# Minibinder design review: an MpsC domain protein

The target is the Na+-translocating membrane potential-generating system MpsC domain-containing protein from unclassified Candidatus Epulonipiscium.

Target sequence: MKREIKKVAKMVDEITTFFLEFQAQEVKVNIFTYKDRIVITASAKKLKKSEKAVRRLKQYLSYPRAHEMEEYYWALTGESECEEGLAIVGTMVDEASIDYDDEHIDIHLTRLIGKR

Starting binder: NITVEIVIDDDGRASVTTTDDEGRPDEFRFTLLIRLLGDVSDEERDRRHRIASSLARRKLAEALLQ

Structure prediction before any mutation:
């Protein structure tokens, strides 16, 4: 469905922009589309501000998905791209995990397709 | 399956390589790789980050939003 693909594209764009703004020299993003879910993995290496980046990721990605807020933020697309972009990603994913050390940050995002 | 690689080299030149192979009908995979080479000033690196982000956004749209 084109609406789902646009949301996935927005999430990837926000994640990519976030890592580059924190000075990552390498960024890799994967999208895996399954019948019941979409999985996005992203990794960044050689960031100058890795501790700050991790704090921002934890701040915005630890919030559980809220379907009402997701539709609300999607209707407001374009209000804020850079500084609150991870917040919109957080509203769109059902699960998020962050694995990191001094050299890399890896995130794993799952968006379930369909309703309970 | 689609892979897009964006490299900004030491001279600041951007190159994009796209590979597209057949995927399974019920499964799709997209990979975006971005590498910024060279040791440059923070100002130049910010400029190159913006170029890389713009290219990535365009290629992502081309791959996903036909």
């Amino acid at each position: 469905m084109k609406r789902e693909i646009k949301k996935v594209a927005k999430m990837v764009d926000e994640i990519t922009t976030f890592f580059l703004e924190f000075q990552a020299q390498e960024v890799k993003v994967n999208i895996f589309t399954y019948k019941d879910r979409i999985v996005i993995t992203a990794s960044a290496k050689k960031l100058k501000k890795s501790e700050k980046a991790v704090r921002r990721l934890k701040q915005y990605l630890s919030y559980p998905r809220a379907h009402e807020m997701e539709e609300y933020y999607w209707a407001l697309t374009g209000e804020s791209e850079c500084e609150e972009g991870l917040a919109i990603v957080g509203t769109m994913v059902d699960e998020a995990s962050i694995d990191y050390d001094d050299e890399h940050i890896d995130i794993h995002l799952t968006r379930l397709i369909g309703k309970r | 399956n689609i892979t897009v690689e964006i490299v900004i080299d030491d001279d600041g030149r951007a190159s994009v390589t796209t590979t597209d192979d057949e995927g399974r009908p019920d499964e799709f995979r997209f990979t975006l790789l971005i590498r910024l080479l060279g040791d440059v000033s923070d100002e130049e690196r910010d400029r190159r980050h913006r170029i890389a982000s713009s290219l990535a956004r365009r290629k992502l749209a081309e791959a996903l939003l036909q």

All structures and effects described here are computed predictions, and none is confirmed by experiment.

## The strand pairing and neighboring helix

The first mutant puts glutamate in place of the binder's Arg29, which rests on target Phe32, and arginine in place of His49, which touches target Leu20 and Gln23 and hydrogen-bonds to the Leu20 backbone. The predicted outcome is essentially unchanged affinity, so the starting design remains the current lead. Glu29 still meets Phe32, suggesting that charge matters little there, while Arg49 keeps only the Leu20 packing.

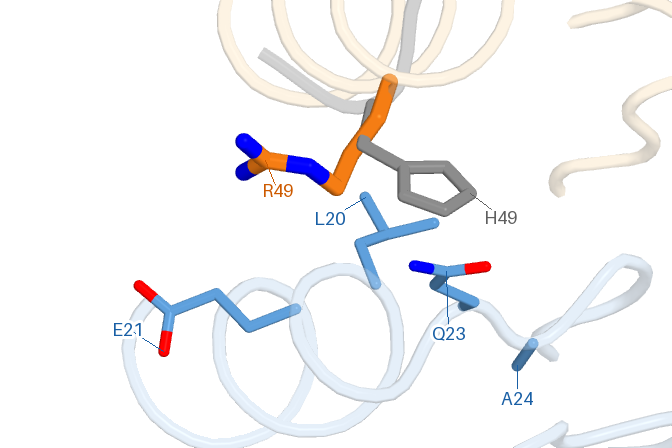
Arginine in place of binder His49 near target Leu20, Glu21, Gln23 and Ala24, with the old side chain gray, the new one orange and target residues blue. In every panel, a dashed line is a polar contact in that particular model; only those that persist from model to model count as bonds in the text.

Next, tyrosine replaces binder Arg29, on target Phe32, and isoleucine replaces Leu32, whose backbone pairs with target Val29. With these swaps, predicted binding weakens sharply. Both local contacts survive, but the binder's helix loses contacts with target Asp13, Thr17 and Lys48, perhaps because it sits differently.

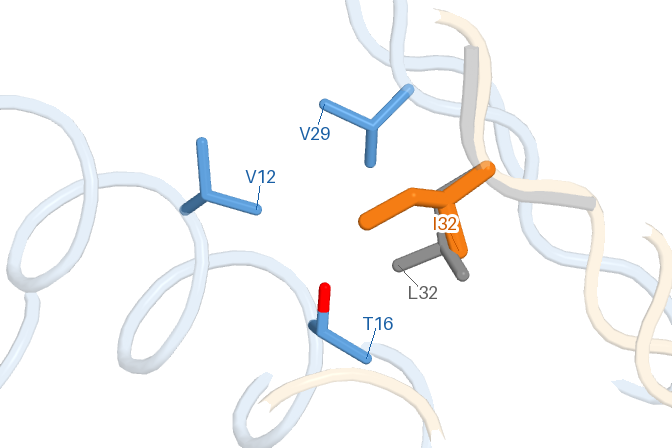
Isoleucine in place of binder Leu32, with target Val12, Thr16 and Val29.

Binder Phe30 packs and pairs with target Ile31, and Leu36 pairs with the backbone of target Gln25. For tryptophan in place of Phe30 and glutamine in place of Leu36, the computed call is strongly unfavorable. No reliable complex emerges. Tryptophan may be too bulky, though glutamine could equally be responsible.

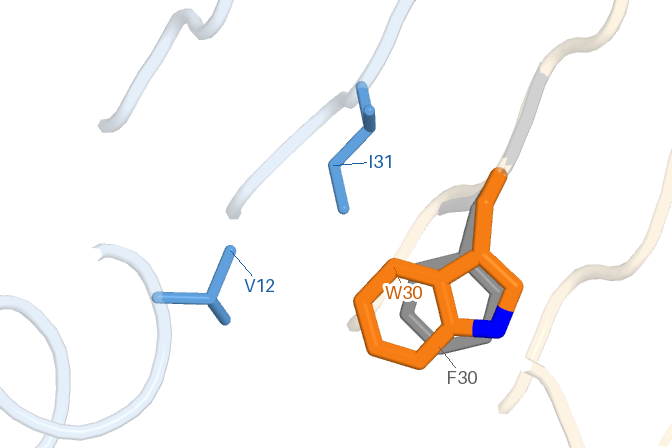
Tryptophan in place of binder Phe30, with target Val12 and Ile31.

Leucine then replaces binder Thr31, which touches target Lys28 and hydrogen-bonds to Asn30, while glycine replaces Leu36, opposite target Gln25. Against the current lead, the modelled result is a large loss, with no trustworthy placement. Leucine lacks threonine's hydroxyl and glycine favors strands poorly, so either could loosen the pairing.

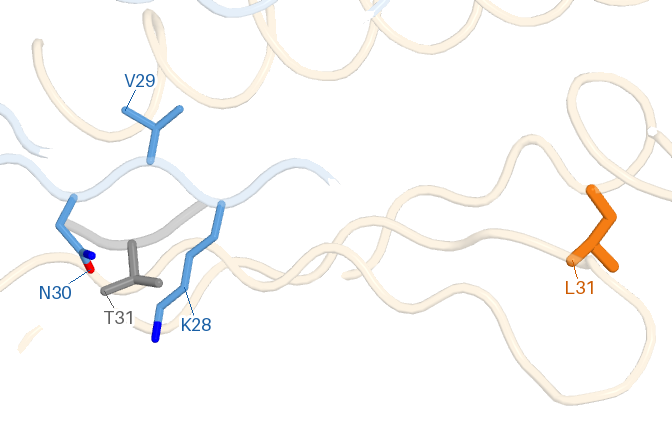
Leucine in place of binder Thr31, laid onto the earlier pose, with target Lys28, Val29 and Asn30.

Another mutant has phenylalanine in place of binder Arg29, on target Phe32, and alanine in place of Ile34, which contacts target Leu20 and pairs with Val27. It is predicted to be a much weaker binder, and its position is uncertain. Alanine may leave a hydrophobic gap, although the ring at 29 is also suspect.

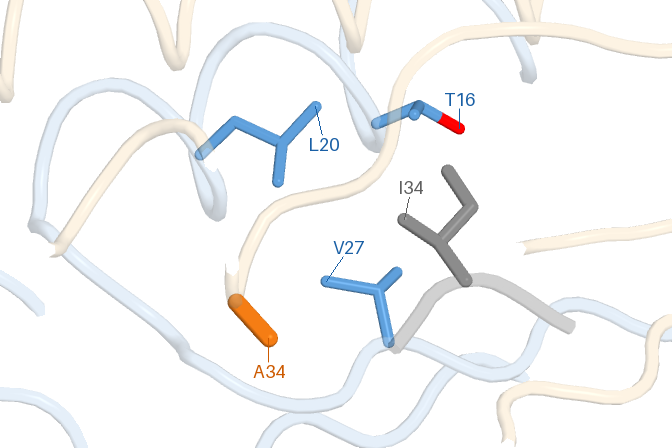
Alanine in place of binder Ile34, laid onto the earlier pose, with target Thr16, Leu20 and Val27.

## Side chains facing the target's helix

Tyrosine in place of binder Leu32, opposite target Val29, comes with asparagine in place of Asp46, which hydrogen-bonds to target Gln23. The modelled interface binds worse. Tyr32 reaches target Val12, Thr16 and Val29 and hydrogen-bonds to Thr16, but Asn46 only grazes Gln23, and binder Ile34 leaves target Leu20. The ring may gain contacts at its neighbors' expense.

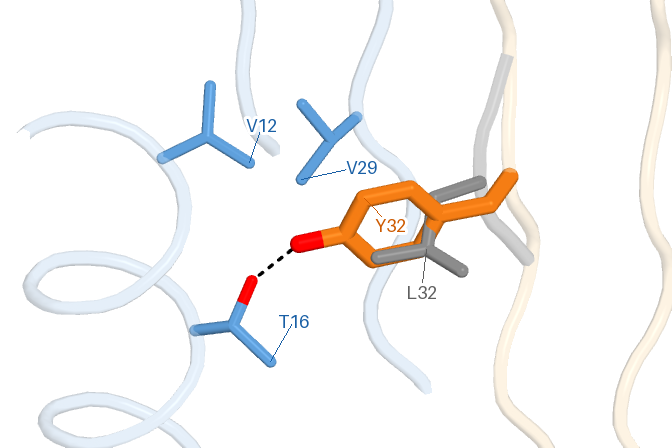
Tyrosine in place of binder Leu32, with target Val12, Thr16 and Val29.

Isoleucine replaces binder Phe30, on target Ile31, and arginine again replaces His49, beside target Leu20 and Gln23. The prediction is no real change in affinity. Ile30 preserves the Ile31 contacts, and Arg49 lies against Leu20 and Glu21. An aromatic ring appears unnecessary at either position.

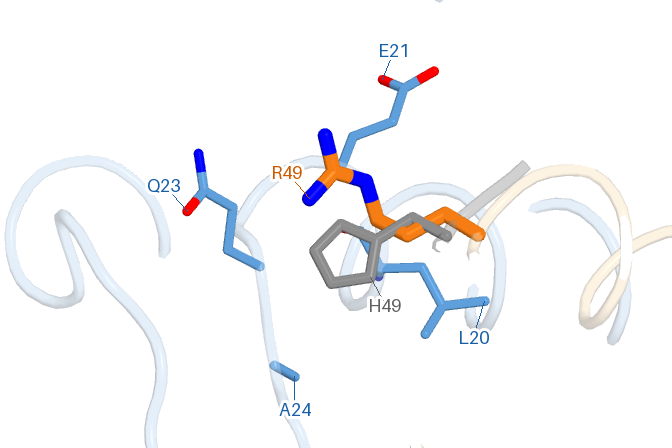
Arginine in place of binder His49, with target Leu20, Glu21, Gln23 and Ala24.

With methionine in place of binder Ile34, which meets target Leu20 and Val27, and tyrosine in place of Asp46, the partner of target Gln23, binding should weaken greatly in the model. No dependable pose is found. Hydrophobicity alone may not suffice at 34, but the swap at 46 clouds that reading.

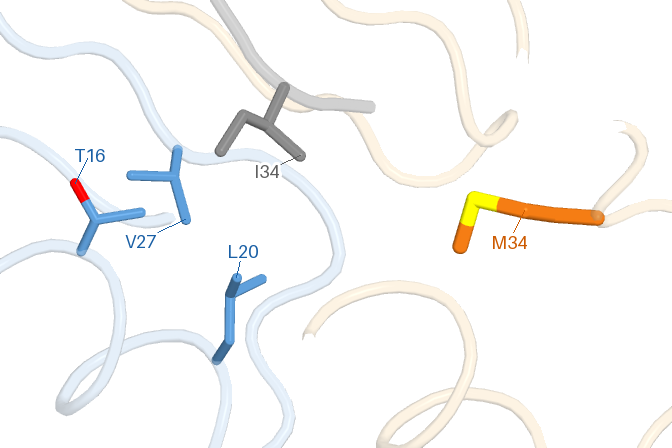
Methionine in place of binder Ile34, laid onto the earlier pose, with target Thr16, Leu20 and Val27.

Valine replaces binder Phe30, on target Ile31, and threonine replaces His49, beside target Leu20 and Gln23. The computed verdict is favorable, and both swaps enter the current lead. Val30 retains the Ile31 contacts and Thr49 packs against Leu20. Binder Glu27 adds a hydrogen bond to target Tyr34, and Ile34 reaches target Thr16. Smaller side chains may improve the fit, though neither swap is tested alone.

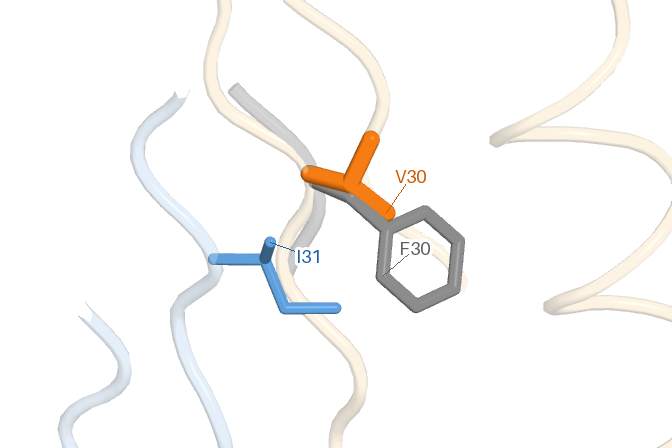
Valine in place of binder Phe30, with target Ile31.

## The strand, its flanking loops and the helix face

Phenylalanine takes the place of binder Thr31, beside target Lys28 and Asn30, and alanine that of Asp39, a loop residue without steady target contact. Relative to the current lead, this is a large predicted loss, with no convincing complex. Since leucine at 31 also accompanies a large loss, the small polar threonine probably matters.

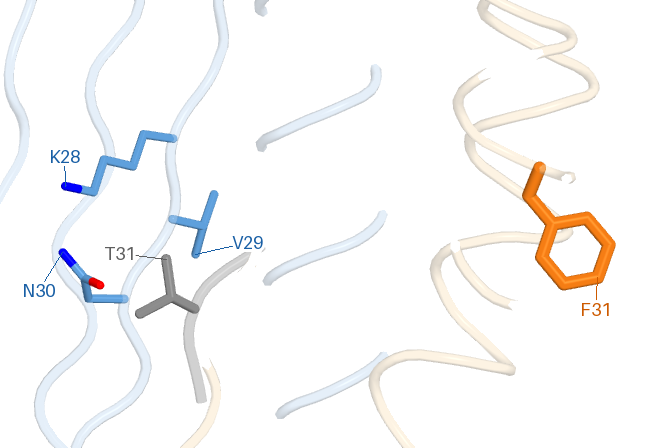
Phenylalanine in place of binder Thr31, laid onto the earlier pose, with target Lys28, Val29 and Asn30.

Binder Glu27 touches target Phe32 and hydrogen-bonds to Tyr34, while Ser53 skims target Thr17 and Leu20. With phenylalanine in place of Glu27 and methionine in place of Ser53, the mutant is expected to bind about equally well, and is not kept. Phe27 meets both aromatics without the hydrogen bond, and Met53 reaches target Asp13, Thr16 and Leu20. These gains may merely offset lost contacts.

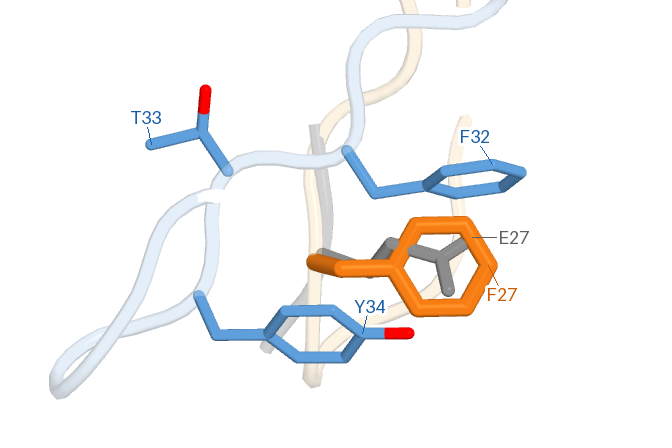
Phenylalanine in place of binder Glu27, with target Phe32, Thr33 and Tyr34.

Threonine replaces binder Leu33, on target Lys28, and alanine replaces Leu60, which contacts target Ala9, Val12 and Ile31. The predicted interface binds better, and the current lead takes both swaps. Thr33 meets target Glu26, Ala60 keeps only Val12, and binder Arg50 gains a salt bridge to target Asp13. Threonine suits strands and alanine may let the helix settle closer, but their contributions cannot be separated.

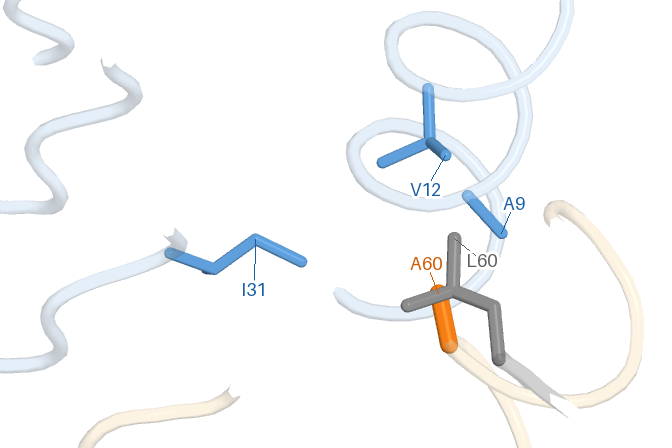
Alanine in place of binder Leu60, with target Ala9, Val12 and Ile31.

## Along the paired strand

Valine in place of binder Glu27, beside target Phe32 and Tyr34, accompanies asparagine in place of Ile34, which packs against target Thr16 and Val27. The predicted outcome is a large loss of affinity. Neither new residue holds a steady contact, and the binder shifts, losing backbone bonds to target Ile31 and Thr33. A polar group probably suits the hydrophobic site at 34 poorly.

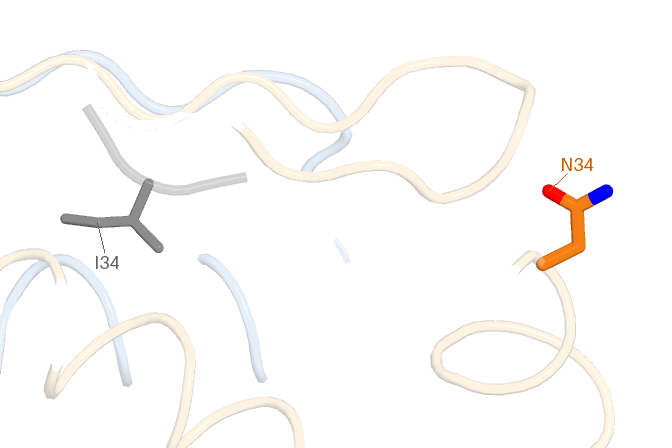
Asparagine in place of binder Ile34, with the old binder laid onto the new pose and no target residue close enough to draw.

Isoleucine replaces binder Phe28, and histidine replaces Leu32, whose backbones pair with target Thr33 and Val29 respectively. Modelled binding weakens. Both pairings persist, but the binder's helix loses the Arg50 salt bridge to target Asp13. Position 32 may help seat that helix, which would fit the isoleucine and tyrosine results there.

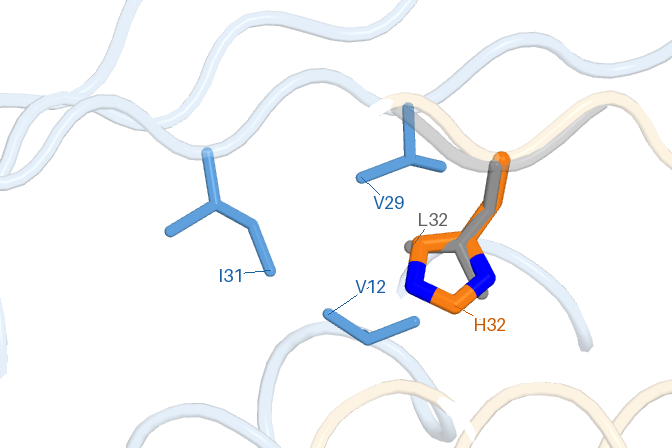
Histidine in place of binder Leu32, with target Val12, Val29 and Ile31.

For tyrosine in place of binder Phe28, opposite target Thr33, and valine in place of Leu64, which touches target Ile5, Val8 and Ile31, the predicted call is unfavorable. Tyr28 keeps its pairing, but Val64 reaches only Ile31. Valine is probably too short for this hydrophobic patch, though tyrosine may contribute to the loss.

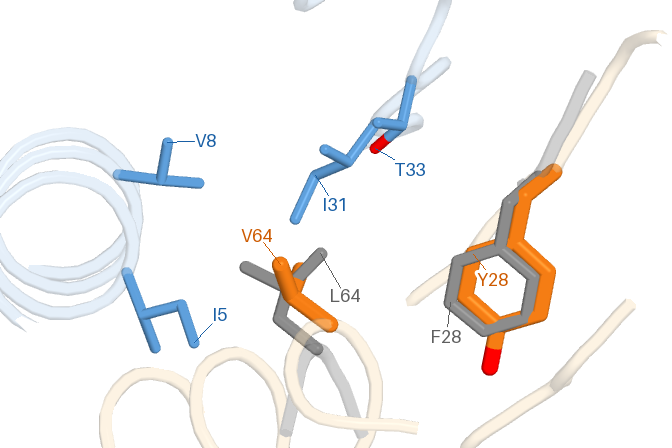
Valine in place of binder Leu64 and tyrosine in place of Phe28, with target Ile5, Val8, Ile31 and Thr33.

## Around target Asp13, Thr16 and Leu20

Histidine replaces binder Arg50, the salt-bridge partner of target Asp13, and glutamate replaces Ala56, which brushes target Val12 and Thr16. Compared with the current lead, the computed outcome is a heavy loss. His50 makes no steady contact, and Glu56 hydrogen-bonds to Thr16 but sits near Asp13. Trading attraction for repulsion is the likely cost.

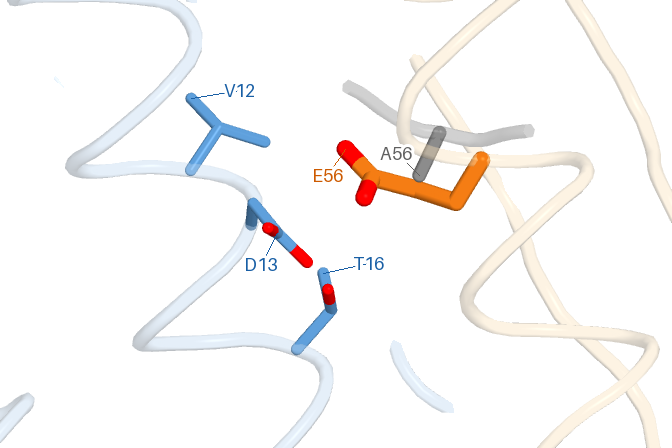
Glutamate in place of binder Ala56, with target Val12, Asp13 and Thr16.

Lysine in place of binder Arg29, on target Phe32, is paired with isoleucine in place of Ala56, near target Val12 and Thr16. This is predicted to be an equally effective binder, so the current lead stands. Lys29 adds target Asn30, and Ile56 packs against Val12 and Thr16. The Arg50 salt bridge disappears, suggesting that other contacts can compensate for it.

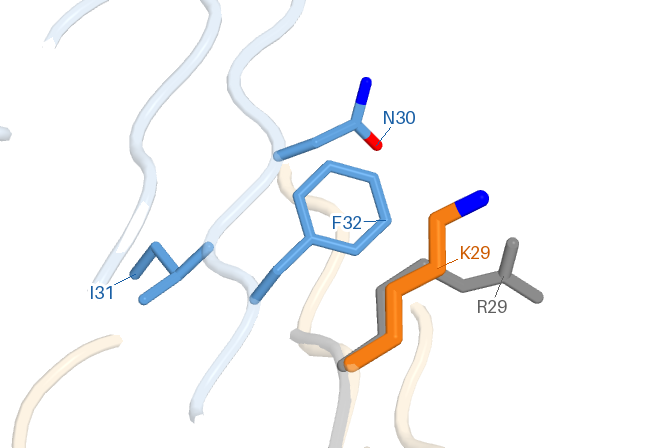
Lysine in place of binder Arg29, with target Asn30, Ile31 and Phe32.

Serine replaces binder Leu36, which touches target Leu20 and pairs with Gln25, and glutamine replaces Arg45, which hydrogen-bonds to target Gln23 and the Leu20 and Ala24 backbones. The modelled interface binds worse. Ser36 keeps the pairing but leaves Leu20, while Gln45 loses the bonds to Gln23 and Ala24. Both shorter side chains probably hold this end less securely.

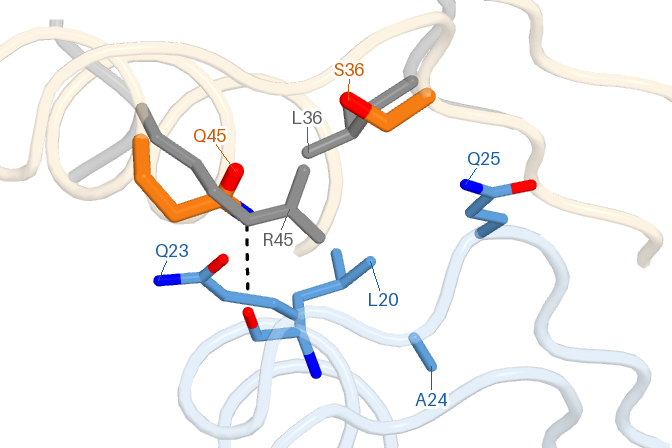
Glutamine in place of binder Arg45 and serine in place of Leu36, with target Leu20, Gln23, Ala24 and Gln25.

## What this target wants

The best design carries Val30, Thr33, Thr49 and Ala60. It has a confidently modelled interface and is predicted to bind far better than the start.

Final binder: NITVEIVIDDDGRASVTTTDDEGRPDEFRVTLTIRLLGDVSDEERDRRTRIASSLARRKAAEALLQ

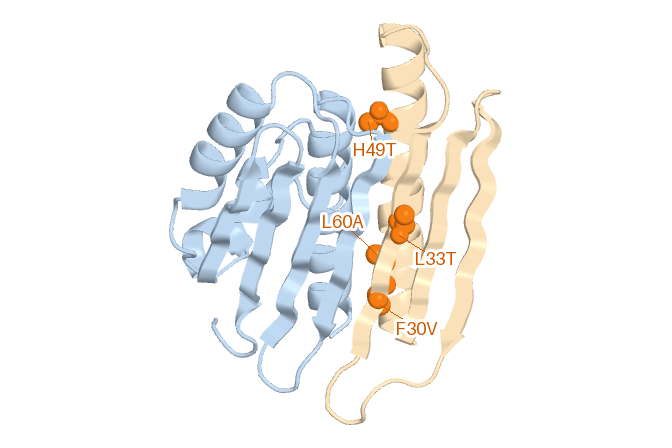
The whole final complex, with the target pale blue, the binder pale orange and side chains that differ from the start as orange spheres.

The predictions favor a binder strand whose positions 28, 30, 32, 34 and 36 pair with the target backbone from Thr33 to Gln25. They favor keeping hydrophobic Phe28, Leu32, Ile34 and Leu36, with compact valine at 30 and threonine at 31 and 33. Position 29 accepts flexible side chains of either charge.

On the binder's helix, they favor small residues at 49 and 60, leucine at 64 against target Ile5 and Val8, Arg45 beside target Gln23, and Arg50 and Arg57 near target Asp13.

They argue against aromatics at binder position 29, tryptophan at 30, large hydrophobic residues at 31, replacing Leu32, Ile34 or Leu36, and placing an acid near target Asp13. Because every mutant combines two swaps, these preferences remain inferences, firmest where several substitutions agree.